Biochemist: The target is glutamyl-tRNA amidotransferase from the Parcubacteria group, possibly just one domain of it. Its sequence is: MALYDTIRQDMTNALKQKDEFRLGVLRMLVAALQNQEIEKHAKLVKSGKEPEPLNDEEVMAVIDRETKKRKEVAMGYEQAGRPDASSQEFAEAKILQMYLPERMHGDELRFAVKALYESVPETDRLQFGKVMQKISENLRGKADMSEVSVVLRELMQAR
The starting binder, an 80-residue minibinder, is: MFEFLEAAVRAAAEAVRRGGSPERERDFKEFAERFRRKVRGARSPEQYQDAEIYFRFLARYYRIPGADEVLDLFRRYVRQ

Here is the predicted structure of the unmutated complex.
């Protein structure tokens, strides 16, 4: 089932269950998705093409943007000494993040990068590009490649 | 209270419309609705401050012309 359809179904379920908090979050997400669809449609018409719905990658991009906005507002509330308001914004972000694929971060990422580095033949371990190619083949879709690059550089510099 | 708030939000929405894309205007309407809800639900000075903080973030994020005037009017209203 397409991600957009899953979100719409979850919004309907939140309404039926009278889960006002989740319903409010998902309504705002659907509104943001509708805005993105209007923009995509306008670009396609301008290019002489038929309208297309958002694909899953485009839906995930909207979710990621909406998540980041809420986290930034939450940090603003923390800095202003408003933890109740901050916690509410983080709770909204958490609902949105449930639709994003889980990615490796922190120590999990470092462990995976180190294990893959050690699996590279010794003759290639000094060549950042060859090591990075091997690692990216194994971690594509599971980690942010810019984070992987940073971790790998740190590992190779540590000797 | 609501007449003043609605006039201020309407003025900000028109400024966004004049300065930009339909995408910015649609995004602004979404955030403005959330701002309205925070103000309607506020019962304490701290909750009104939360609404002000939210609008300040919104104004900076969307680079809304005239946002400082809206904030000044809102602050005067809350102090009454």
């Amino acid at each position: 089932m397409a991600l957009y359809d899953t979100i719409r179904q979850d919004m309907t379920n939140a309404l039926k269950q009278k889960d006002e908090f989740r319903l409010g979050v998902l309504r705002m997400l659907v509104a943001a998705l509708q805005n993105q669809e209007i923009e995509k449609h306008a670009k396609l018409v301008k290019s002489g093409k038929e309208p297309e719905p958002l694909n899953d990658e485009e839906v995930m991009a909207v979710i990621d943007r909406e998540t980041k906005k809420r986290k930034e507002v939450a940090m603003g509330y923390e800095q202003a000494g408003r933890p109740d308001a901050s916690s509410q914004e983080f709770a909204e972000a958490k609902i949105l993040q449930m639709y994003l694929p889980e990615r490796m971060h922190g120590d999990e990422l470092r462990f995976a990068v180190k294990a893959l580095y050690e699996s590279v033949p010794e003759t290639d371990r000094l060549q950042f590009g060859k090591v990075m190619q091997k690692i990216s083949e194994n971690l594509r879709g599971k980690a942010d490649m810019s984070e992987v690059s940073v971790v790998l550089r740190e590992l190779m510099q540590a000797r | 209270m609501f007449e003043f708030l609605e006039a201020a939000v309407r003025a900000a929405a028109e400024a966004v419309r004049r300065g930009g894309s339909p995408e910015r205007e649609r995004d602004f309407k979404e955030f403005a609705e959330r701002f309205r809800r925070k103000v309607r639900g506020a019962r304490s000075p701290e909750q009104y401050q939360d609404a002000e903080i939210y609008f300040r973030f919104l104004a900076r994020y969307y680079r809304i012309p005239g946002a400082d005037e809206v904030l000044d009017l809102f602050r005067r209203y809350v102090r009454q």
Every effect we discuss comes from computer-predicted structures judged at the modelled interface, not from measurements. The first round makes two edits to the starting design, F31D in helix 2 and F57Y in helix 3. What happens?

Structural biologist: The modelled interface improves by a large margin, and both edits are carried forward. The starting design has no settled pose, so there are no old contacts to compare. In the new model, the binder's D31 forms a salt bridge with the target's K69, though it also sits near the like-charged E66. The binder's Y57 packs against K69, E72 and V73 and hydrogen-bonds to E72. Polar groups probably suit this charged surface better than two phenylalanines, but the round can't divide the credit.

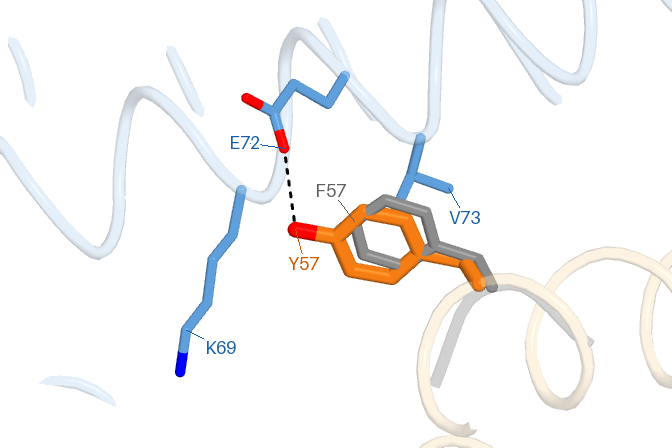
Close-up of F57Y, with the old side chain in gray, the new one in orange and the target's K69, E72 and V73 in blue. Throughout, dashed lines are the polar contacts of just the one model drawn; only those that persist from model to model count as bonds in the text.

Biochemist: From that best design so far, the next edit is R34A in helix 2.

Structural biologist: Predicted binding is greatly reduced, so R34 stays. In the best design so far, R34 makes salt bridges with the target's E89 and E92, despite having the like-charged R70 nearby. With alanine, the model no longer settles on a pose. The likely reason is that alanine has no charge to offer the two glutamates.

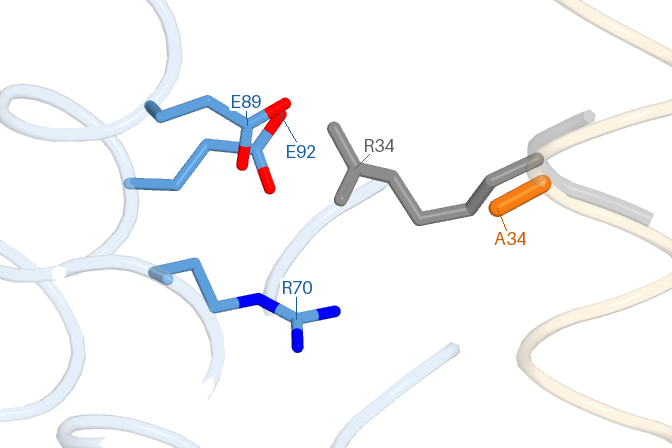
Close-up of R34A, the variant laid onto the earlier design's pose, with the target's R70, E89 and E92.

Biochemist: Now two edits in helix 2 together, R26E and K38M.

Structural biologist: The modelled interface deteriorates badly, and neither edit is kept. The binder's R26 packs against the target's N35 and I38, while E26 has only a faint contact with N35. K38 gives up its salt bridge with E89, and M38 merely grazes Y77. Y57 also loses its hydrogen bond to E72, although I53 gains packing on A80. Losing positive charge at both positions may be the problem, but their effects can't be separated here.

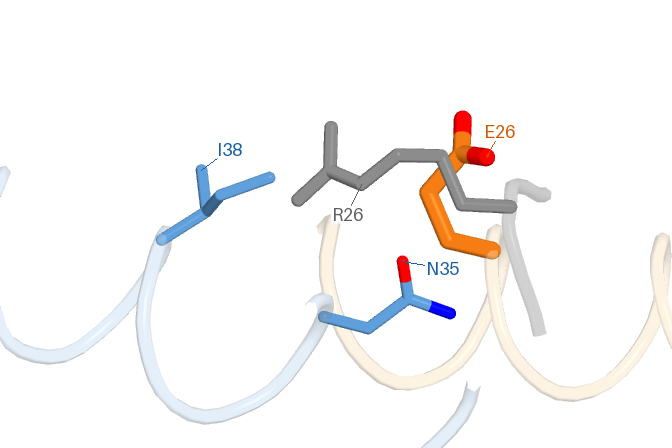
Close-up of R26E, with the target's N35 and I38.

Biochemist: What does E23N do, near the start of helix 2?

Structural biologist: Predicted binding is essentially unchanged, so the best design so far keeps E23. That glutamate packs against the target's E39, a neighbor of the same charge. N23 still packs there and adds a hydrogen bond to E39. Removing the like charge looks sensible, yet it brings no clear gain in this model.

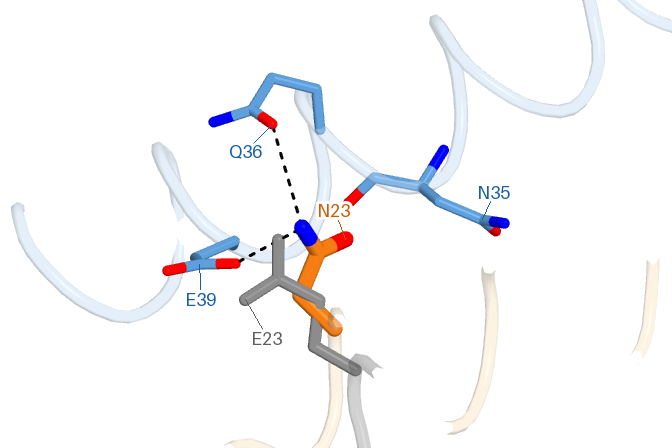
Close-up of E23N, with the target's N35, Q36 and E39.

Biochemist: And E46D, in helix 3?

Structural biologist: It leaves predicted binding about where it was, and E46 stays. Both side chains pack against the target's R82, but only the aspartate is modelled in a salt bridge with it. The contacts don't explain why that extra bridge brings no benefit.

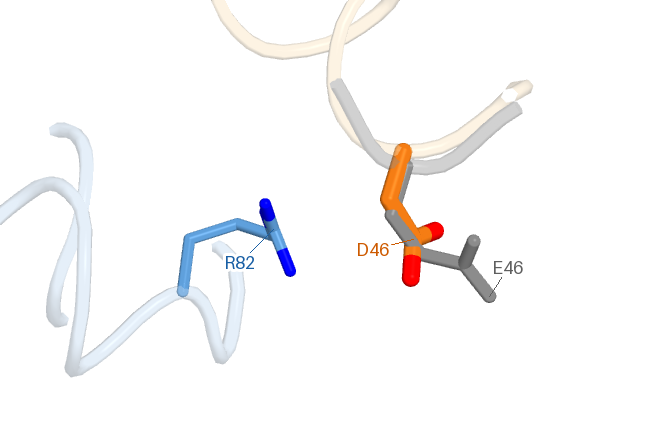
Close-up of E46D, with the target's R82.

Biochemist: Back in helix 2, the edit is E30L.

Structural biologist: This one is predicted to improve binding, and L30 joins the best design so far. E30 packs against the target's A31, and L30 reaches both A31 and A32. A nonpolar side chain probably suits this alanine surface better than a charged one.

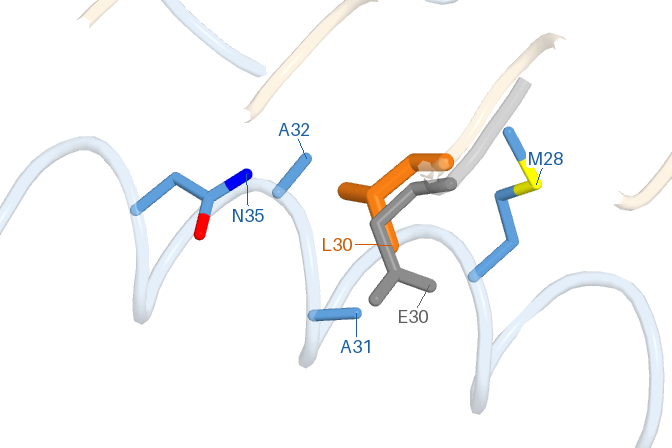
Close-up of E30L, with the target's M28, A31, A32 and N35.

Biochemist: The following round changes that leucine again, with L30W, and pairs it with E46D.

Structural biologist: The modelled interface deteriorates, so L30 and E46 remain. W30 packs against the target's M28 and A31 but loses A32. D46 again gains its salt bridge with R82, while R26's backbone hydrogen bond to N35 and Y57's hydrogen bond to E72 disappear. Since E46D alone made little difference earlier, the tryptophan is the likelier culprit, perhaps because it is too bulky here.

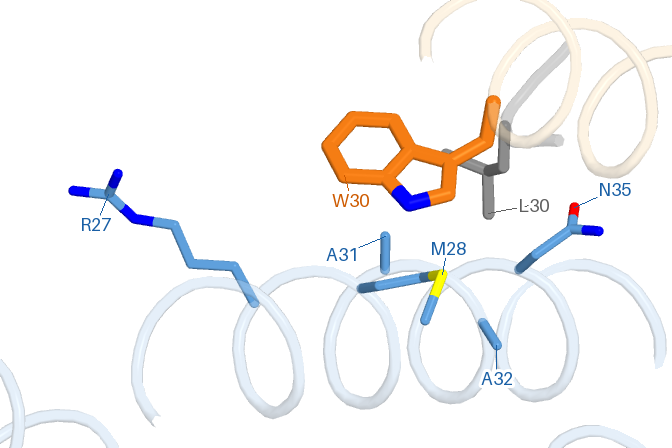
Close-up of L30W, with the target's R27, M28, A31, A32 and N35.

Biochemist: Next come L30A and R34L, both in helix 2.

Structural biologist: Together they are predicted to impair binding severely, and both are dropped. Before the edits, L30 covers the target's A31 and A32, while R34 packs on M28 and bridges to E89 and E92. Afterwards no reliable pose remains. Losing the charge at 34 fits the harm seen with R34A, though the smaller side chain at 30 may contribute.

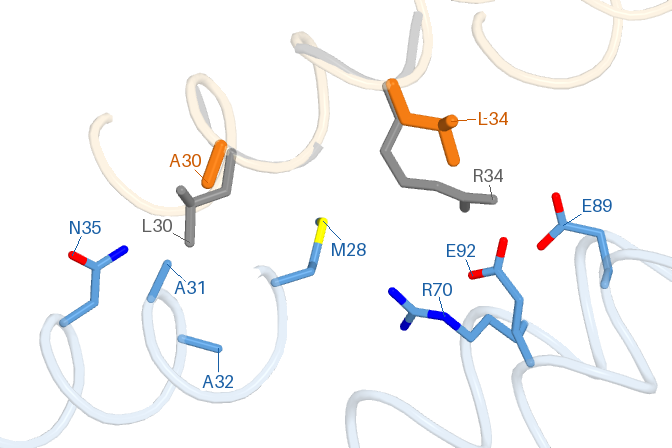
Close-up of R34L and L30A, the variant laid onto the earlier design's pose, with the target's M28, A31, A32, N35, R70, E89 and E92.

Biochemist: What about F2E in helix 1, made together with E23Q in helix 2?

Structural biologist: The modelled interface improves, and both edits are carried forward. Position 2 has no steady contact with the target before or after. At position 23, the glutamine keeps the packing on the target's E39, removes the like charge and hydrogen-bonds to Q36. That makes E23Q the more visible change at the interface, but no round tests it alone, so F2E may matter too.

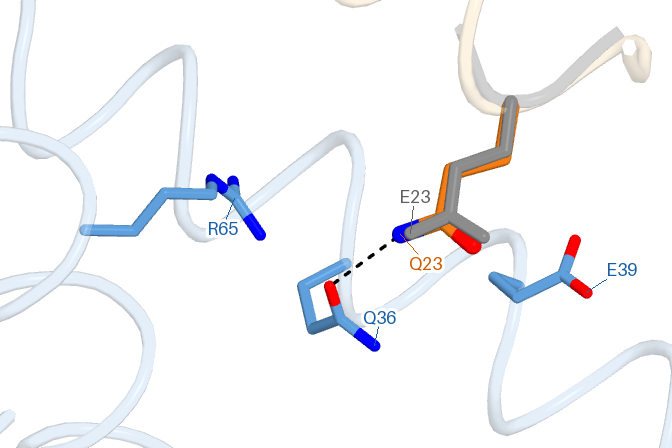
Close-up of E23Q, with the target's Q36, E39 and R65.

Biochemist: Now L30P and R34E, from this updated best design so far.

Structural biologist: Predicted binding falls sharply, and neither edit is kept. P30 has only slight contact with the target's A31 and N35, and E34 now faces E89 and E92 with the same negative charge. D27 also loses its hydrogen bond to N35. Like-charge repulsion at 34 is a plausible cause, while proline, a poor fit within a helix, may add to the damage.

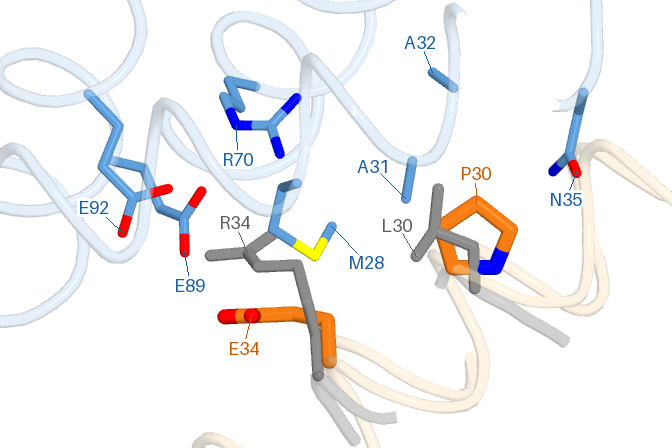
Close-up of R34E and L30P, with the target's M28, A31, A32, N35, R70, E89 and E92.

Biochemist: In helix 3, the next pair is I53E and Y57H.

Structural biologist: The pair reduces predicted binding, so I53 and Y57 stay. E53 still packs against the target's Y77, as I53 does. H57 keeps its packing on V73 but loses both the packing on E72 and the hydrogen bond to it. The lost E72 contacts may account for the decline, though a charge at 53 could also hurt.

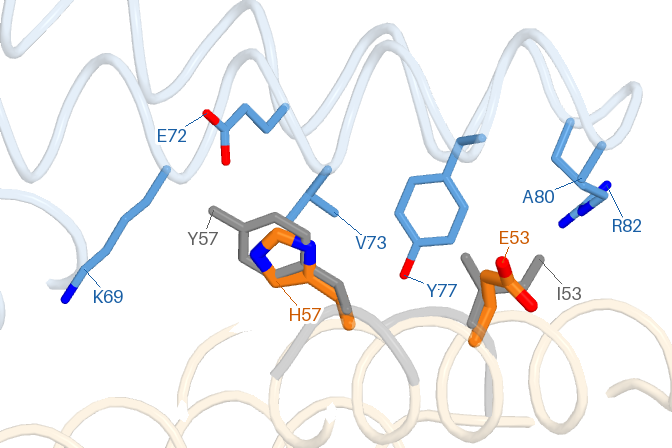
Close-up of Y57H and I53E, with the target's K69, E72, V73, Y77, A80 and R82.

Biochemist: Then R26K with R34L, both in helix 2.

Structural biologist: The modelled interface is far worse, and both edits are rejected. R26 has a salt bridge with the target's E39, a backbone hydrogen bond to N35, and packing on N35 and I38. K26 retains only the packing on N35. L34 has no steady contact at all, so the bridges to E89 and E92 are gone. The lost charge at 34 probably matters most, given R34A, but the share due to lysine is unknown.

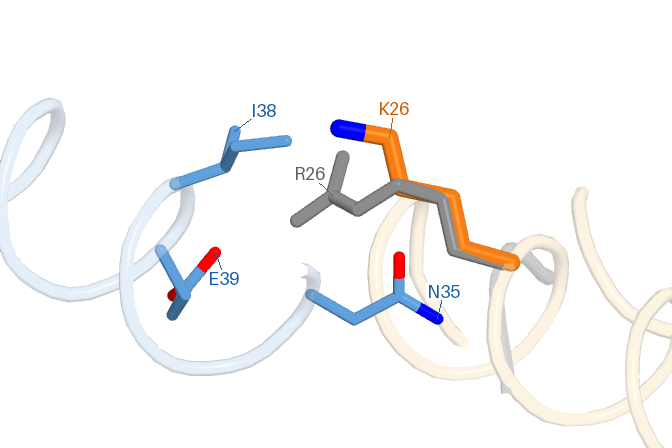
Close-up of R26K, with the target's N35, I38 and E39.

Biochemist: D31K is a single edit in helix 2. How does it fare?

Structural biologist: It is predicted to impair binding severely, so D31 stays. D31 has a salt bridge with the target's K69, alongside its like-charged neighbor E66. With K31, no dependable pose remains. Swapping the charge probably sets lysine against lysine, and the nearby E66 doesn't rescue it.

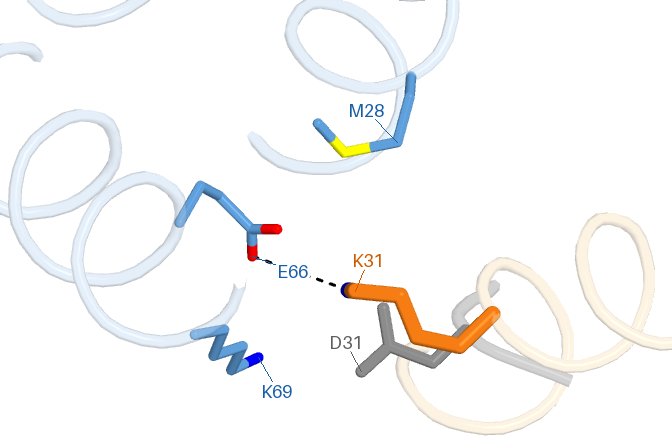
Close-up of D31K, with the target's M28, E66 and K69.

Biochemist: Y61L is next, in helix 3.

Structural biologist: Predicted binding is much the same, and Y61 is retained. Either side chain packs against the target's K69. Elsewhere, K38 gains a hydrogen bond to Y77, while D27 loses one to N35 and Y62 loses one to K69. The shared packing on K69 may explain why so little changes.

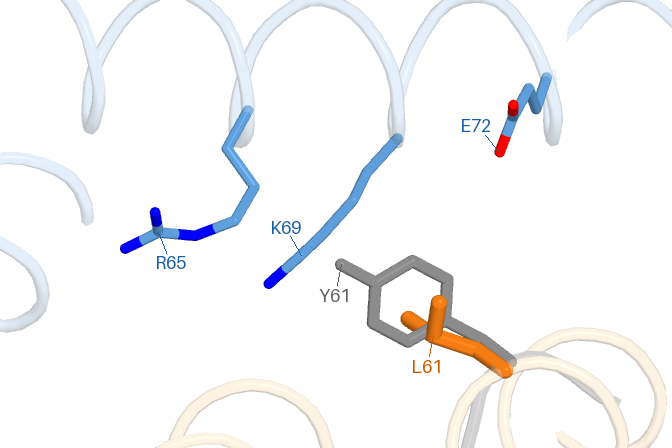
Close-up of Y61L, with the target's R65, K69 and E72.

Biochemist: Position 34 comes up again, this time alone, as R34F.

Structural biologist: The edit reduces predicted binding, and R34 remains. F34 preserves the packing on the target's M28 but gives up the salt bridges with E89 and E92. It also escapes the like charge of R70, which evidently doesn't compensate. An aromatic ring can fill space, but it can't replace the positive charge.

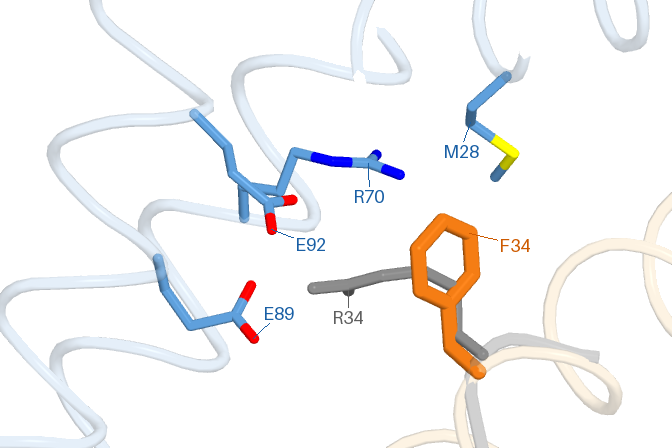
Close-up of R34F, with the target's M28, R70, E89 and E92.

Biochemist: What about F35L and K38M together in helix 2?

Structural biologist: The modelled interface deteriorates, so neither is adopted. Position 35 has no steady target contact with either residue. K38 loses its salt bridge with the target's E89, and M38 only brushes Y77. R34 also stops packing on M28. The missing charge at 38 is the clearest contact change, but F35L isn't tested separately.

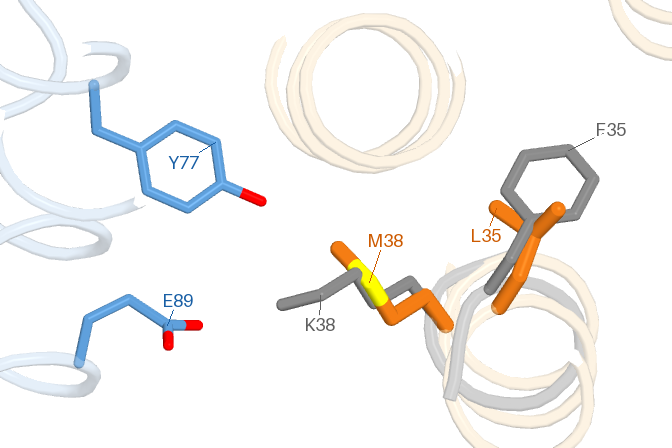
Close-up of K38M and F35L, with the target's Y77 and E89.

Biochemist: Another helix 2 pair follows, R26V and D31W.

Structural biologist: Predicted binding drops steeply, and both edits are discarded. V26 keeps its packing on the target's N35 but loses the salt bridge with E39 and the backbone hydrogen bond to N35. W31 gains packing on M28, E66, K69 and R70 and a hydrogen bond to E66, yet loses D31's salt bridge with K69. Extra contact area doesn't seem to make up for the lost charge pairs, though the pair can't show which loss weighs more.

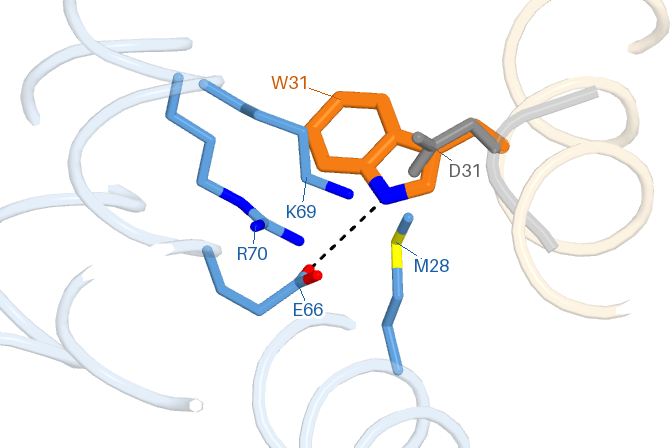
Close-up of D31W, with the target's M28, E66, K69 and R70.

Biochemist: In helix 3, E46D returns, now alongside D50L.

Structural biologist: The modelled interface is much worse, and E46 and D50 stay. D50 forms a salt bridge with the target's R82. L50 loses that bridge but keeps packing on Y77 and the backbone hydrogen bond to it, and also packs on R82 and A85. D46 makes its own salt bridge with R82. Hydrogen bonds from D27, Y57 and Y62 disappear. As E46D alone was nearly neutral, losing the charge at 50 is the likelier cause.

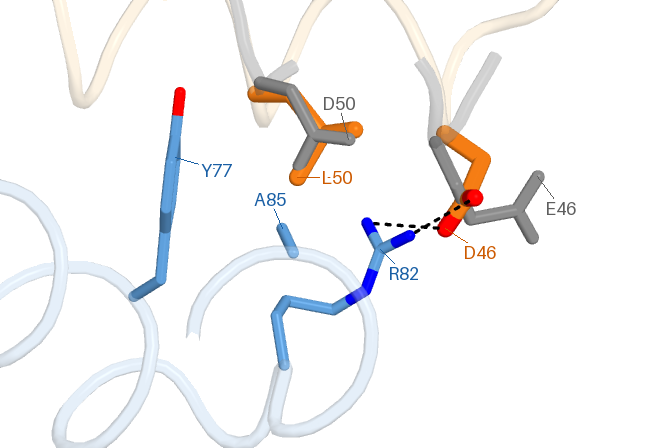
Close-up of D50L and E46D, with the target's Y77, R82 and A85.

Biochemist: And Y61W, also in helix 3?

Structural biologist: It reduces predicted binding, so Y61 stays. W61 packs on the target's E72 as well as K69, but Y57 loses its hydrogen bond to E72. The larger ring may disturb its neighbor, which would fit with the smaller leucine being tolerated.

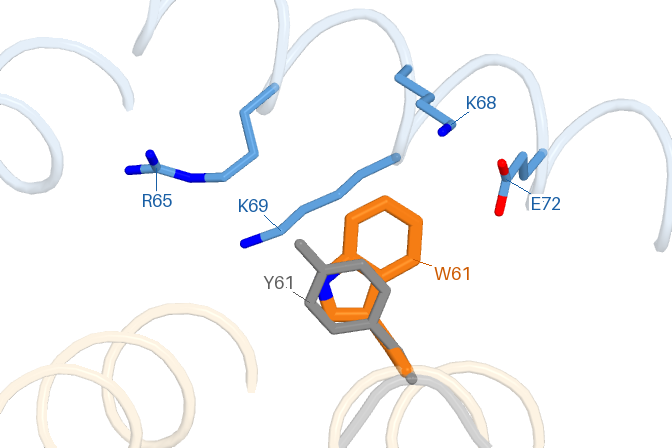
Close-up of Y61W, with the target's R65, K68, K69 and E72.

Biochemist: Which design finishes as the overall best?

Structural biologist: The one from the F2E and E23Q round, which also carries F31D, F57Y and E30L. Its modelled interface is far better than the starting design's. Its sequence is: MEEFLEAAVRAAAEAVRRGGSPQRERDFKLDAERFRRKVRGARSPEQYQDAEIYFRYLARYYRIPGADEVLDLFRRYVRQ

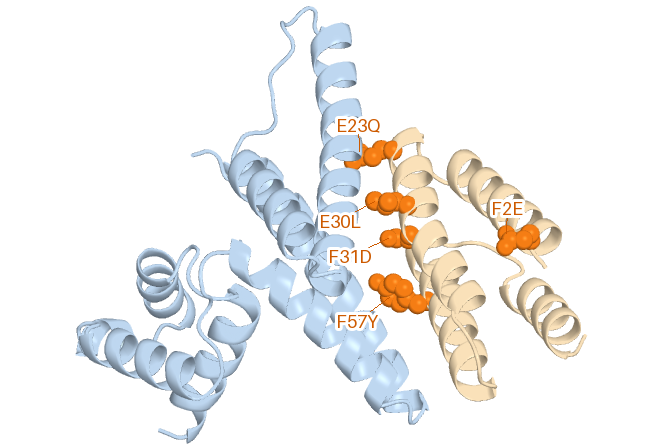
The whole final complex, with the target in pale blue, the binder in pale orange and the side chains that differ from the start as orange spheres.

Biochemist: So what does this target want from a binder?

Structural biologist: The predictions favor a charge-matched face built on helices 2 and 3. Position 34 is the clearest case: it needs arginine for the target's E89 and E92, and alanine and phenylalanine each fail there alone. Position 31 needs a negative charge for K69, and lysine should be avoided. Positive charge also looks useful at 26, near E39, and at 38, near E89, while a negative charge at 50 suits R82, but those edits were tested only in pairs.

Between the charges, position 30 favors a mid-sized nonpolar side chain against A31 and A32. Leucine beats glutamate there, and tryptophan, alanine and proline all appear in losing pairs. Tyrosine at 57 seems to suit E72 and V73, though it was never isolated. Position 61 accepts tyrosine or leucine over K69, but not tryptophan. Position 23 tolerates glutamate or asparagine, and glutamine may be better, while 46 accepts either acid. Above all, the predictions advise against trading a matched charge for extra greasy or aromatic contact.